# Nanobody variants against a helix-turn-helix protein

The target is a helix-turn-helix domain-containing protein from Actinomycetota.

Target sequence: MDEKVAKTPRPHMLDVDEVAELLRIKKGSAYEVIRKINAEQEARGRVVIRGRVRSDVFDALYFPEVD

Starting nanobody, numbered sequentially: QVQLVESGGGLVQAGGSLRLSCAASGRISDNYIIGWFRQAPGKEREIVGAISWSGNSRYYADSVRGRVTISRDYAQNTVYLQMNSLKPEDTAVYYCAARRIRYDEDSGDLDIESYWGQGTQVTVSS

Co-folded model of the target and the binder:
């Protein structure tokens, strides 16, 4: 996994293949994970892109202590 | 299964720098994300920062933003926390944690598996 150096960052958008690989799950399941994350984001008033999730939003799943 | 050993703590003067190391052993793989936490006496454990696999991103708590850098050495299976401009308020036991997310296809639940090191003491004197 390559380390990203972000000096002037734009959020990287993870696609379904990237999510599937990161979670070690099937592609169909990765679509469901993205849909659930995006539903939560939409419930918080945030704009989402179908089939994609911002990398910072996805990474937040690993560290719920971050407020 | 995953074992983590923190090192590099010690006594340092305010304004100084320190680099902590988190060496991972066991069955760690490329699907674990490593984060750093700290706990001062009488306080709750708080996140310091994390480095992720998904976007190769680094995340830092507001209290340390601009003063810390997280890096990873894949060959040595080690994550580093470089801390600069240290303040007495940074005095704490620092822990690393390795985390993996599992997805239950039947329930649709995401679960976090967490593995913690034993901690390394950082003391910042004025």
């Amino acid at each position: 996994m390559d380390e990203k150096v972000a000096k002037t960052p734009r959020p990287h958008m993870l696609d379904v293949d990237e999510v599937a690989e990161l979670l070690r799950i099937k592609k169909g399941s990765a679509y469901e994970v993205i849909r659930k994350i995006n539903a939560e984001q939409e419930a918080r008033g945030r704009v989402v892109i179908r089939g994609r999730v911002r990398s910072d939003v996805f990474d937040a799943l690993y560290f719920p202590e971050v407020d | 299964q995953v074992q983590l050993v923190e090192s590099g703590g010690g006594l340092v003067q305010a304004g100084g720098s320190l680099r902590l190391s988190c060496a991972a052993s066991g069955r760690i793989s490329d699907n674990y994300i490593i984060g750093w936490f700290r706990q001062a006496p009488g306080k709750e454990r708080e996140i310091v920062g994390a480095i992720s696999w998904s976007g190769n991103s680094r995340y830092y708590a507001d209290s340390v933003r601009g003063r810390v850098t997280i890096s990873r050495d894949y060959a040595q299976n080690t994550v580093y926390l470089q801390m600069n401009s240290l303040k007495p308020e940074d005095t704490a036991v620092y822990y690393c944690a390795a985390r993996r997310i599992r997805y239950d296809e039947d329930s649709g639940d995401l679960d976090i598996e967490s593995y913690w090191g034993q901690g390394t003491q950082v003391t910042v004197s004025s």

All structures and binding outcomes here are computed predictions, not measurements.

## Tyr103Gly/Glu105Arg

This variant is predicted to bind far worse than the starting design, our first incumbent. In CDR3, Tyr103 lies against the target's Ile25, Ser29 and Val33, while Glu105 hydrogen-bonds to that serine. The variant cannot be placed reliably; losing the ring or reversing the charge could be responsible.

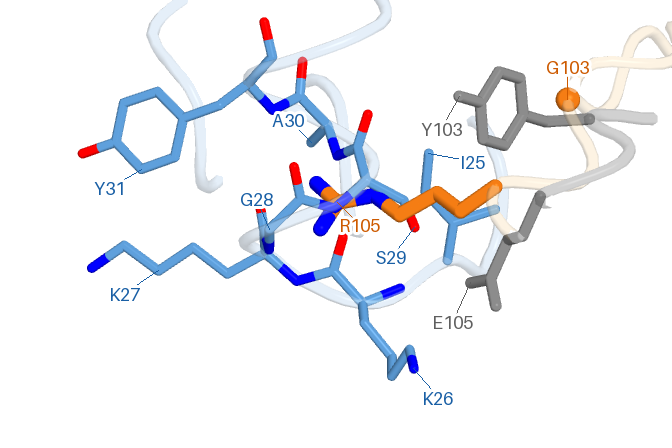
Tyr103Gly/Glu105Arg overlaid on the earlier pose near target Ile25, Lys26 and Ser29, with old side chains gray, new ones orange and target residues blue. These views use one predicted model apiece and draw its polar contacts as dashes; the text follows the consensus of the predictions, so the two can differ.

## Ser29Asp/Ala50Val

The predicted effect is positive, and this pair becomes the incumbent. Val50 in CDR2 keeps alanine's contact with target Phe63, plausibly filling the space better. Position 29 in CDR1 goes from grazing target Arg24 to having no consistent partner. The pose shifts: Asn31 gains a hydrogen bond to target Tyr62, and Glu105 reaches target Ile25 and the Lys26 backbone. Neither change can be credited alone.

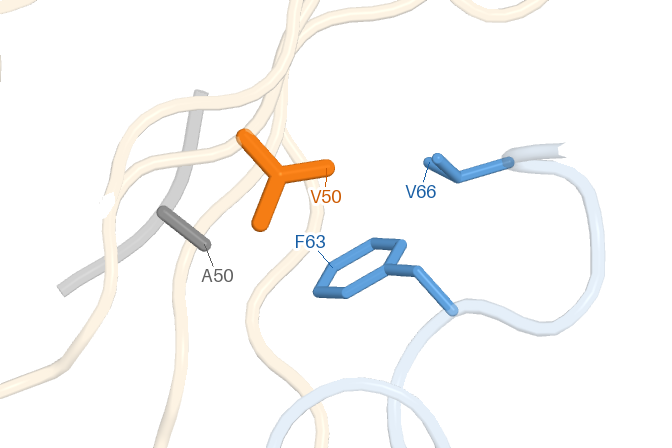
Ala50Val beside target Phe63 and Val66.

## Arg27Gln/Ile33Ala

These CDR1 changes are expected to help, and both are carried forward. Position 27 has no lasting contact before or after. Ala33 keeps isoleucine's contacts with target Tyr62 and Phe63 but gives up Asp59. Meanwhile, Ile101 gains target Phe58 and Ile47 loses target Val66. A smaller residue 33 may let the surfaces settle together, though its contribution is not isolated.

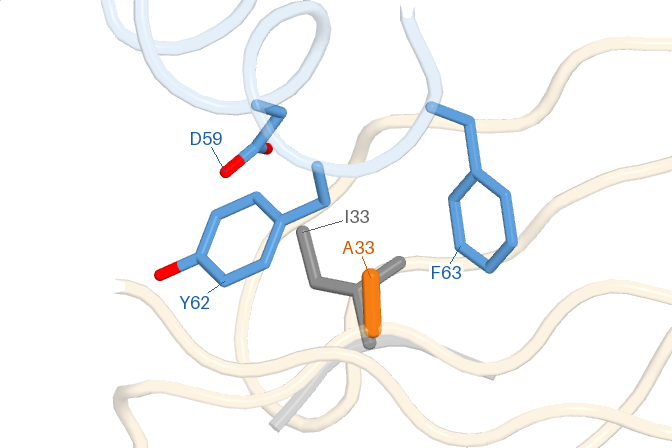
Ile33Ala near target Asp59, Tyr62 and Phe63.

## Ala33Gly/Ser57Arg

This pair is predicted to be very damaging and yields no trustworthy pose. Glycine removes the methyl group facing target Tyr62 and Phe63. In CDR2, Ser57 hydrogen-bonds to target Asp59; arginine offers a complementary charge but may be too long for that close contact.

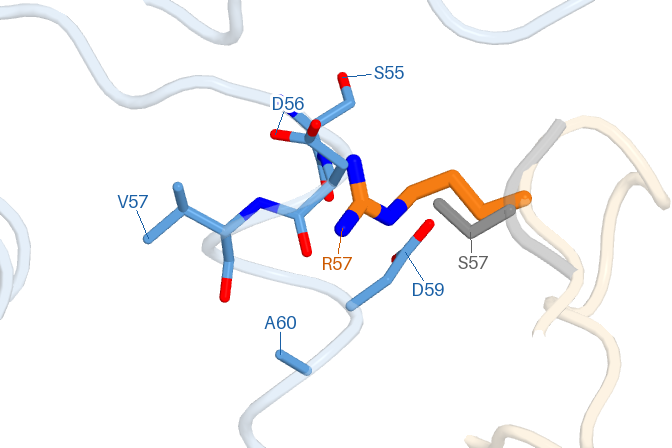
Ser57Arg overlaid on the earlier pose near target Ser55, Asp56 and Asp59.

## Asn31Leu/Ser57Asn

Predicted binding is far worse, with the variant's placement uncertain. Asn31 touches target Leu22 and hydrogen-bonds to Tyr62, a bond leucine's side chain cannot make. Asn57 remains polar, but its amide may not reproduce serine's geometry at target Asp59.

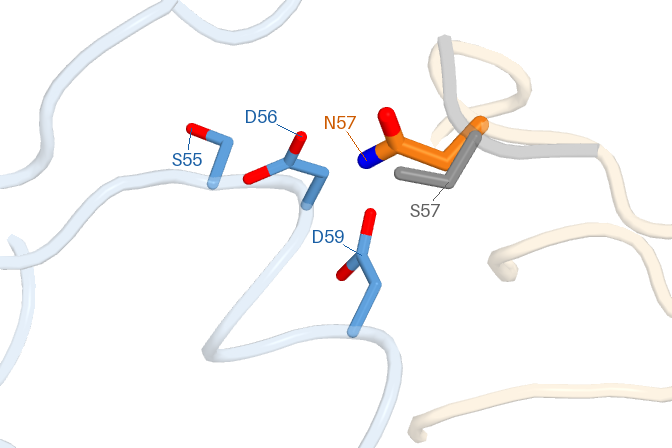
Ser57Asn overlaid on the earlier pose near target Asp56 and Asp59.

## Asp29Glu/Gly55Val

These changes are expected to hurt badly. In the incumbent, Asp29 now forms a salt bridge with target Arg24; the longer glutamate only brushes it, and the binder's Asp30 takes over. CDR2 position 55 trades marginal contact with target Arg10 and Asp59 for marginal contact with Ser55. Asn31 loses target Leu22 and its Tyr62 bond, and Ile101 loses Phe58, suggesting a wider disturbance.

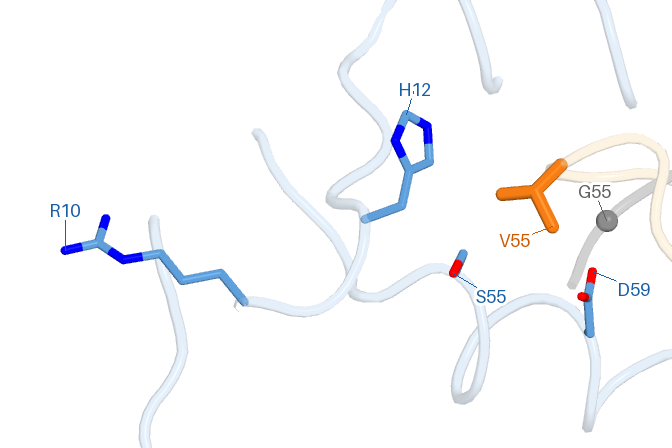
Gly55Val near target Arg10, Ser55 and Asp59.

## Val50Glu/Ala97Asp

The predicted effect is strongly negative, and no dependable pose emerges. Val50 rests against target Phe63, with Ala97 of CDR3 just within reach of the ring. Carboxylates here would probably lose water without gaining a charged partner.

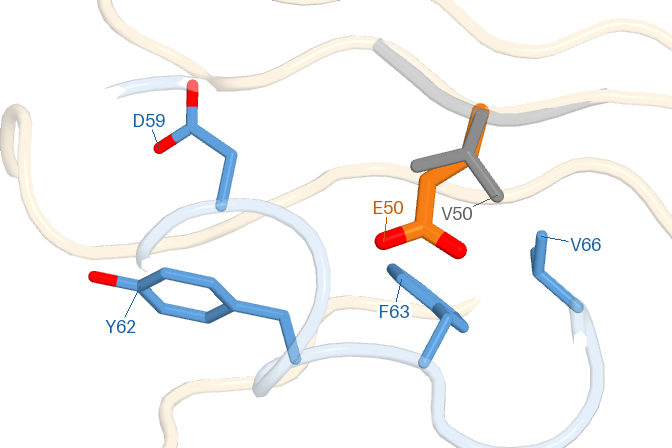
Val50Glu overlaid on the earlier pose near target Tyr62 and Phe63.

## Ser52His/Arg99Trp

This variant is predicted to bind much worse, with no convincing placement. Ser52 in CDR2 hydrogen-bonds to target Asp59. Arg99 in CDR3 lies along target Tyr62 and Phe63, bonds to the Tyr62 backbone and forms a salt bridge with Glu65. Tryptophan cannot supply that charge, and histidine may crowd the serine's site.

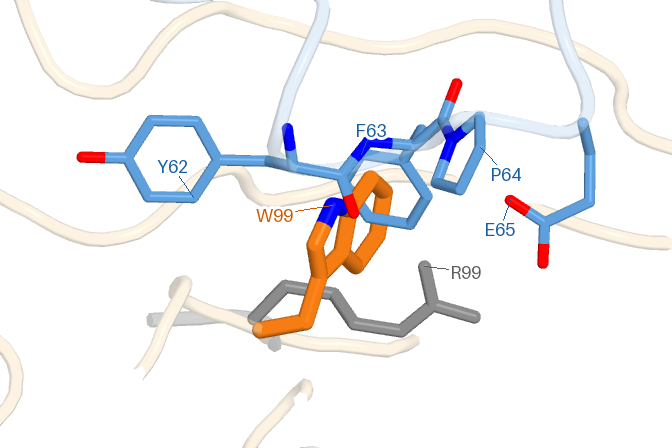
Arg99Trp overlaid on the earlier pose near target Tyr62, Phe63 and Glu65.

## Gly55Thr/Asn56Asp

This CDR2 pair is predicted to be tolerated, without displacing the incumbent. Thr55 turns a marginal contact into a hydrogen bond with target Asp59, while Ser57 loses its packing there. Asp56 drops asparagine's faint contacts with target Pro9 and Arg10, and Asp109 gains a salt bridge to target Lys36. Gains and losses may cancel.

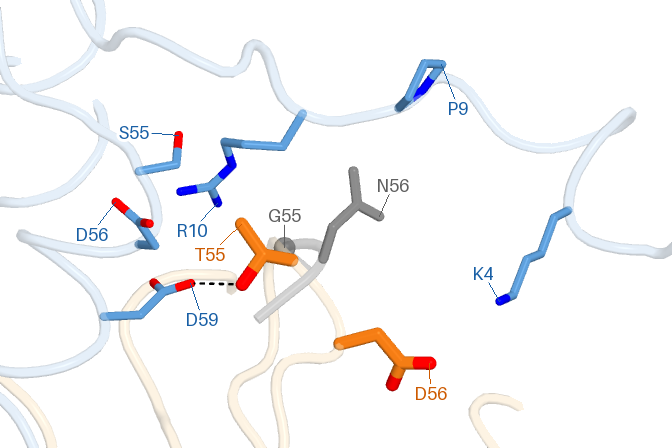
Gly55Thr/Asn56Asp near target Pro9, Arg10 and Asp59.

## Ser57Ala/Gly108Phe

A large loss of binding is predicted, and the pose is unresolved. Alanine lacks the hydroxyl that Ser57 offers target Asp59. Gly108 in CDR3 bonds to target Lys36 through its backbone, an arrangement that a bulky ring might disrupt.

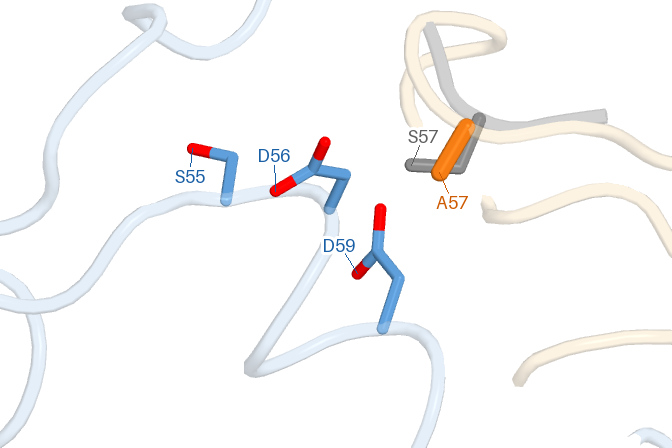
Ser57Ala overlaid on the earlier pose near target Asp56 and Asp59.

## Ser54Arg/Ser57Thr

Predicted binding is essentially unchanged, so the incumbent stays. Position 54 in CDR2 exchanges a hydrogen bond to target Arg10 for one to the Thr8 backbone. Thr57 preserves serine's bond and packing with target Asp59. Set beside the arginine, asparagine and alanine variants, this suggests a preference for a small hydroxyl side chain, although each carried a second change.

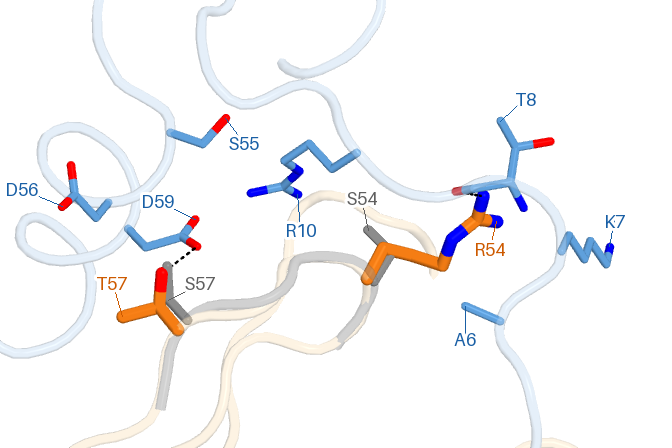
Ser54Arg/Ser57Thr near target Thr8, Arg10 and Asp59.

## Ile34Thr/Gly55Arg

This pair is expected to hurt. Position 34 in CDR1 only skims target Phe63 with either residue. Arg55 finds no stable partner where glycine grazed target Arg10 and Asp59, and Ile101 loses target Phe58. Threonine might weaken the nanobody's core, but the contacts leave the cause open.

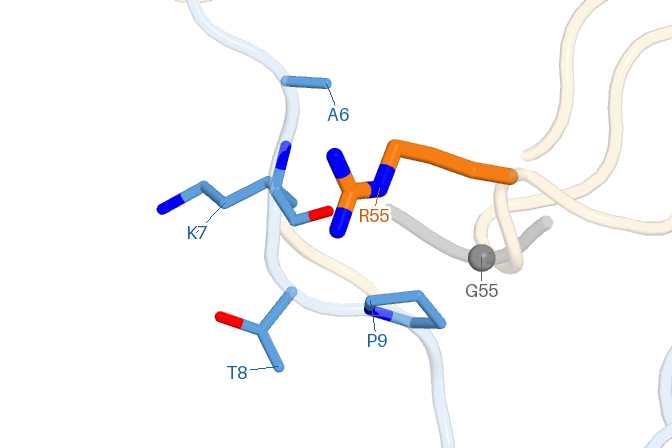
Gly55Arg near target Lys7, Thr8 and Pro9, with the old binder overlaid on the new pose.

## Tyr59Arg/Arg99His

The prediction is strongly negative, with no reliable placement. Tyr59 in CDR2 contacts target Val66, a nonpolar partner that probably suits arginine less well. Histidine at 99 is shorter and mostly neutral, so like tryptophan it is unlikely to keep the salt bridge to target Glu65.

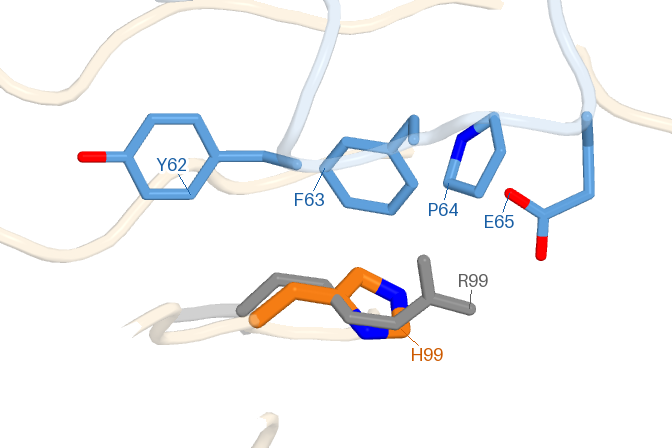
Arg99His overlaid on the earlier pose near target Tyr62, Phe63 and Glu65.

## Asp29Glu/Tyr59Val

This variant is predicted to bind far worse. Yet Glu29 keeps the salt bridge to target Arg24, and Val59 still meets target Val66, which Ile47 regains. Asn31 swaps its Tyr62 bond for backbone-mediated bonds to target Leu22 and Tyr62, while Ile101 loses Phe58. Both Glu29 variants disturb Asn31 and Ile101, hinting that side-chain length matters, but neither isolates it.

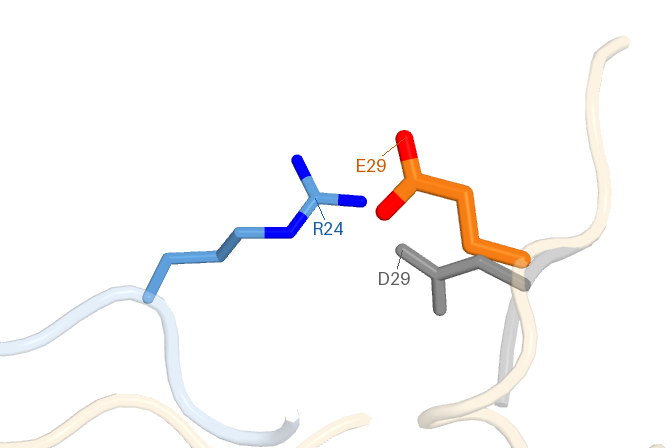
Asp29Glu beside target Arg24.

## Tyr32Asp/Leu110Met

These changes are predicted to be highly damaging. Asp32 in CDR1 loses tyrosine's slight contact with target Tyr62, while Met110 in CDR3 retains leucine's contact with target Val33. Ser52 and Trp53 gain packing with target Asp59 and Leu22 respectively, but Ile47 loses Phe63 and Ile101 loses Phe58. Tyr32 may support the loop's shape, since its direct contact hardly explains so large a drop.

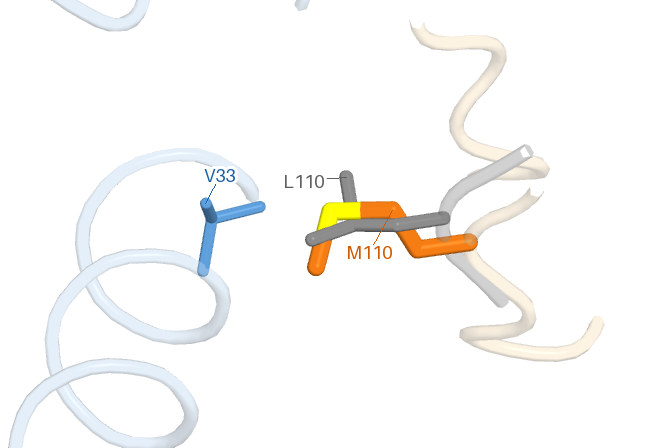
Leu110Met beside target Val33.

## Gly35Arg/Tyr103Arg

This pair is expected to hurt severely and gives no credible pose. Gly35 in CDR1 sits at the edge of target Phe63, probably with little room for arginine. Arg103, like glycine earlier, removes the ring covering target Ile25, Ser29 and Val33.

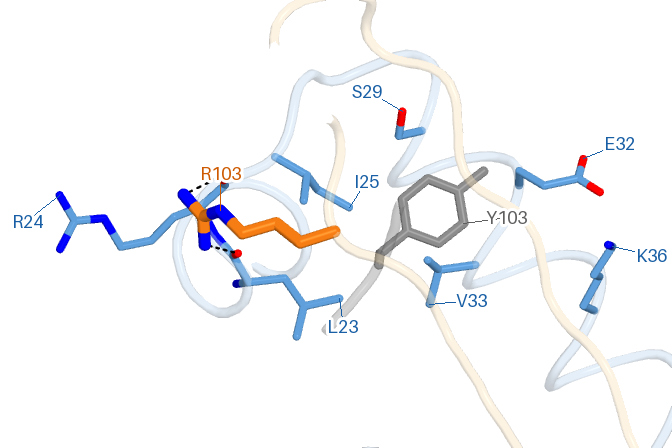
Tyr103Arg near target Ile25, Ser29 and Val33.

## The final design

The best design combines Arg27Gln/Ser29Asp/Ile33Ala/Ala50Val. It is predicted to bind far better than the start, with moderate confidence in the modelled interface.

Final sequence: QVQLVESGGGLVQAGGSLRLSCAASGQIDDNYAIGWFRQAPGKEREIVGVISWSGNSRYYADSVRGRVTISRDYAQNTVYLQMNSLKPEDTAVYYCAARRIRYDEDSGDLDIESYWGQGTQVTVSS

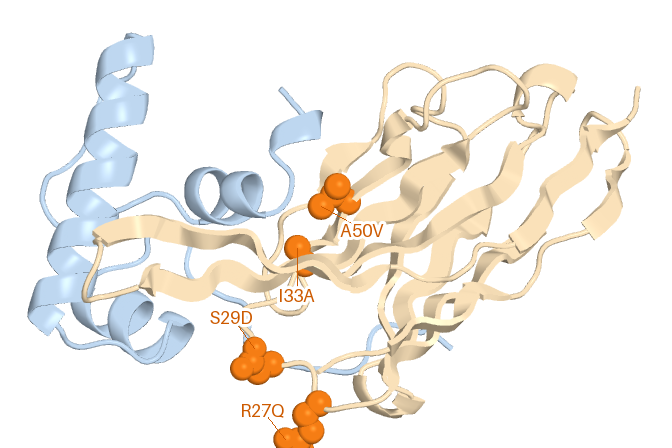
The final complex, with target pale blue, binder pale orange and side chains that differ from the start as orange spheres.

## What this target wants

The predictions favor nonpolar cover for the target's Tyr62 and Phe63: a small Ala33 against both, with Val50 and framework Phe37 and Ile47 around Phe63. Arg99 adds a long, positive side chain that reaches target Glu65. Ile101 supplies hydrophobic contact with target Leu23, Phe58, Leu61 and Tyr62; several variants with poorer predicted binding lose its Phe58 contact. Aromatic Tyr103 and aliphatic Leu110 cover target Val33.

Among polar contacts, the predictions favor small hydroxyl side chains at 52 and 57 facing target Asp59, Asn31 at Tyr62, Asp29 at Arg24, Glu105 at target Ser29, and the Gly108 backbone at Lys36. Positions 54 to 56 accept some substitutions.

Because every variant pairs two changes, individual preferences remain inferences. The predictions argue against placing charges at 35, 50 or 97 beside target Phe63, replacing Arg99 or Tyr103, removing the tyrosines at 32 and 59, lengthening Asp29, or discarding the hydroxyl at 57.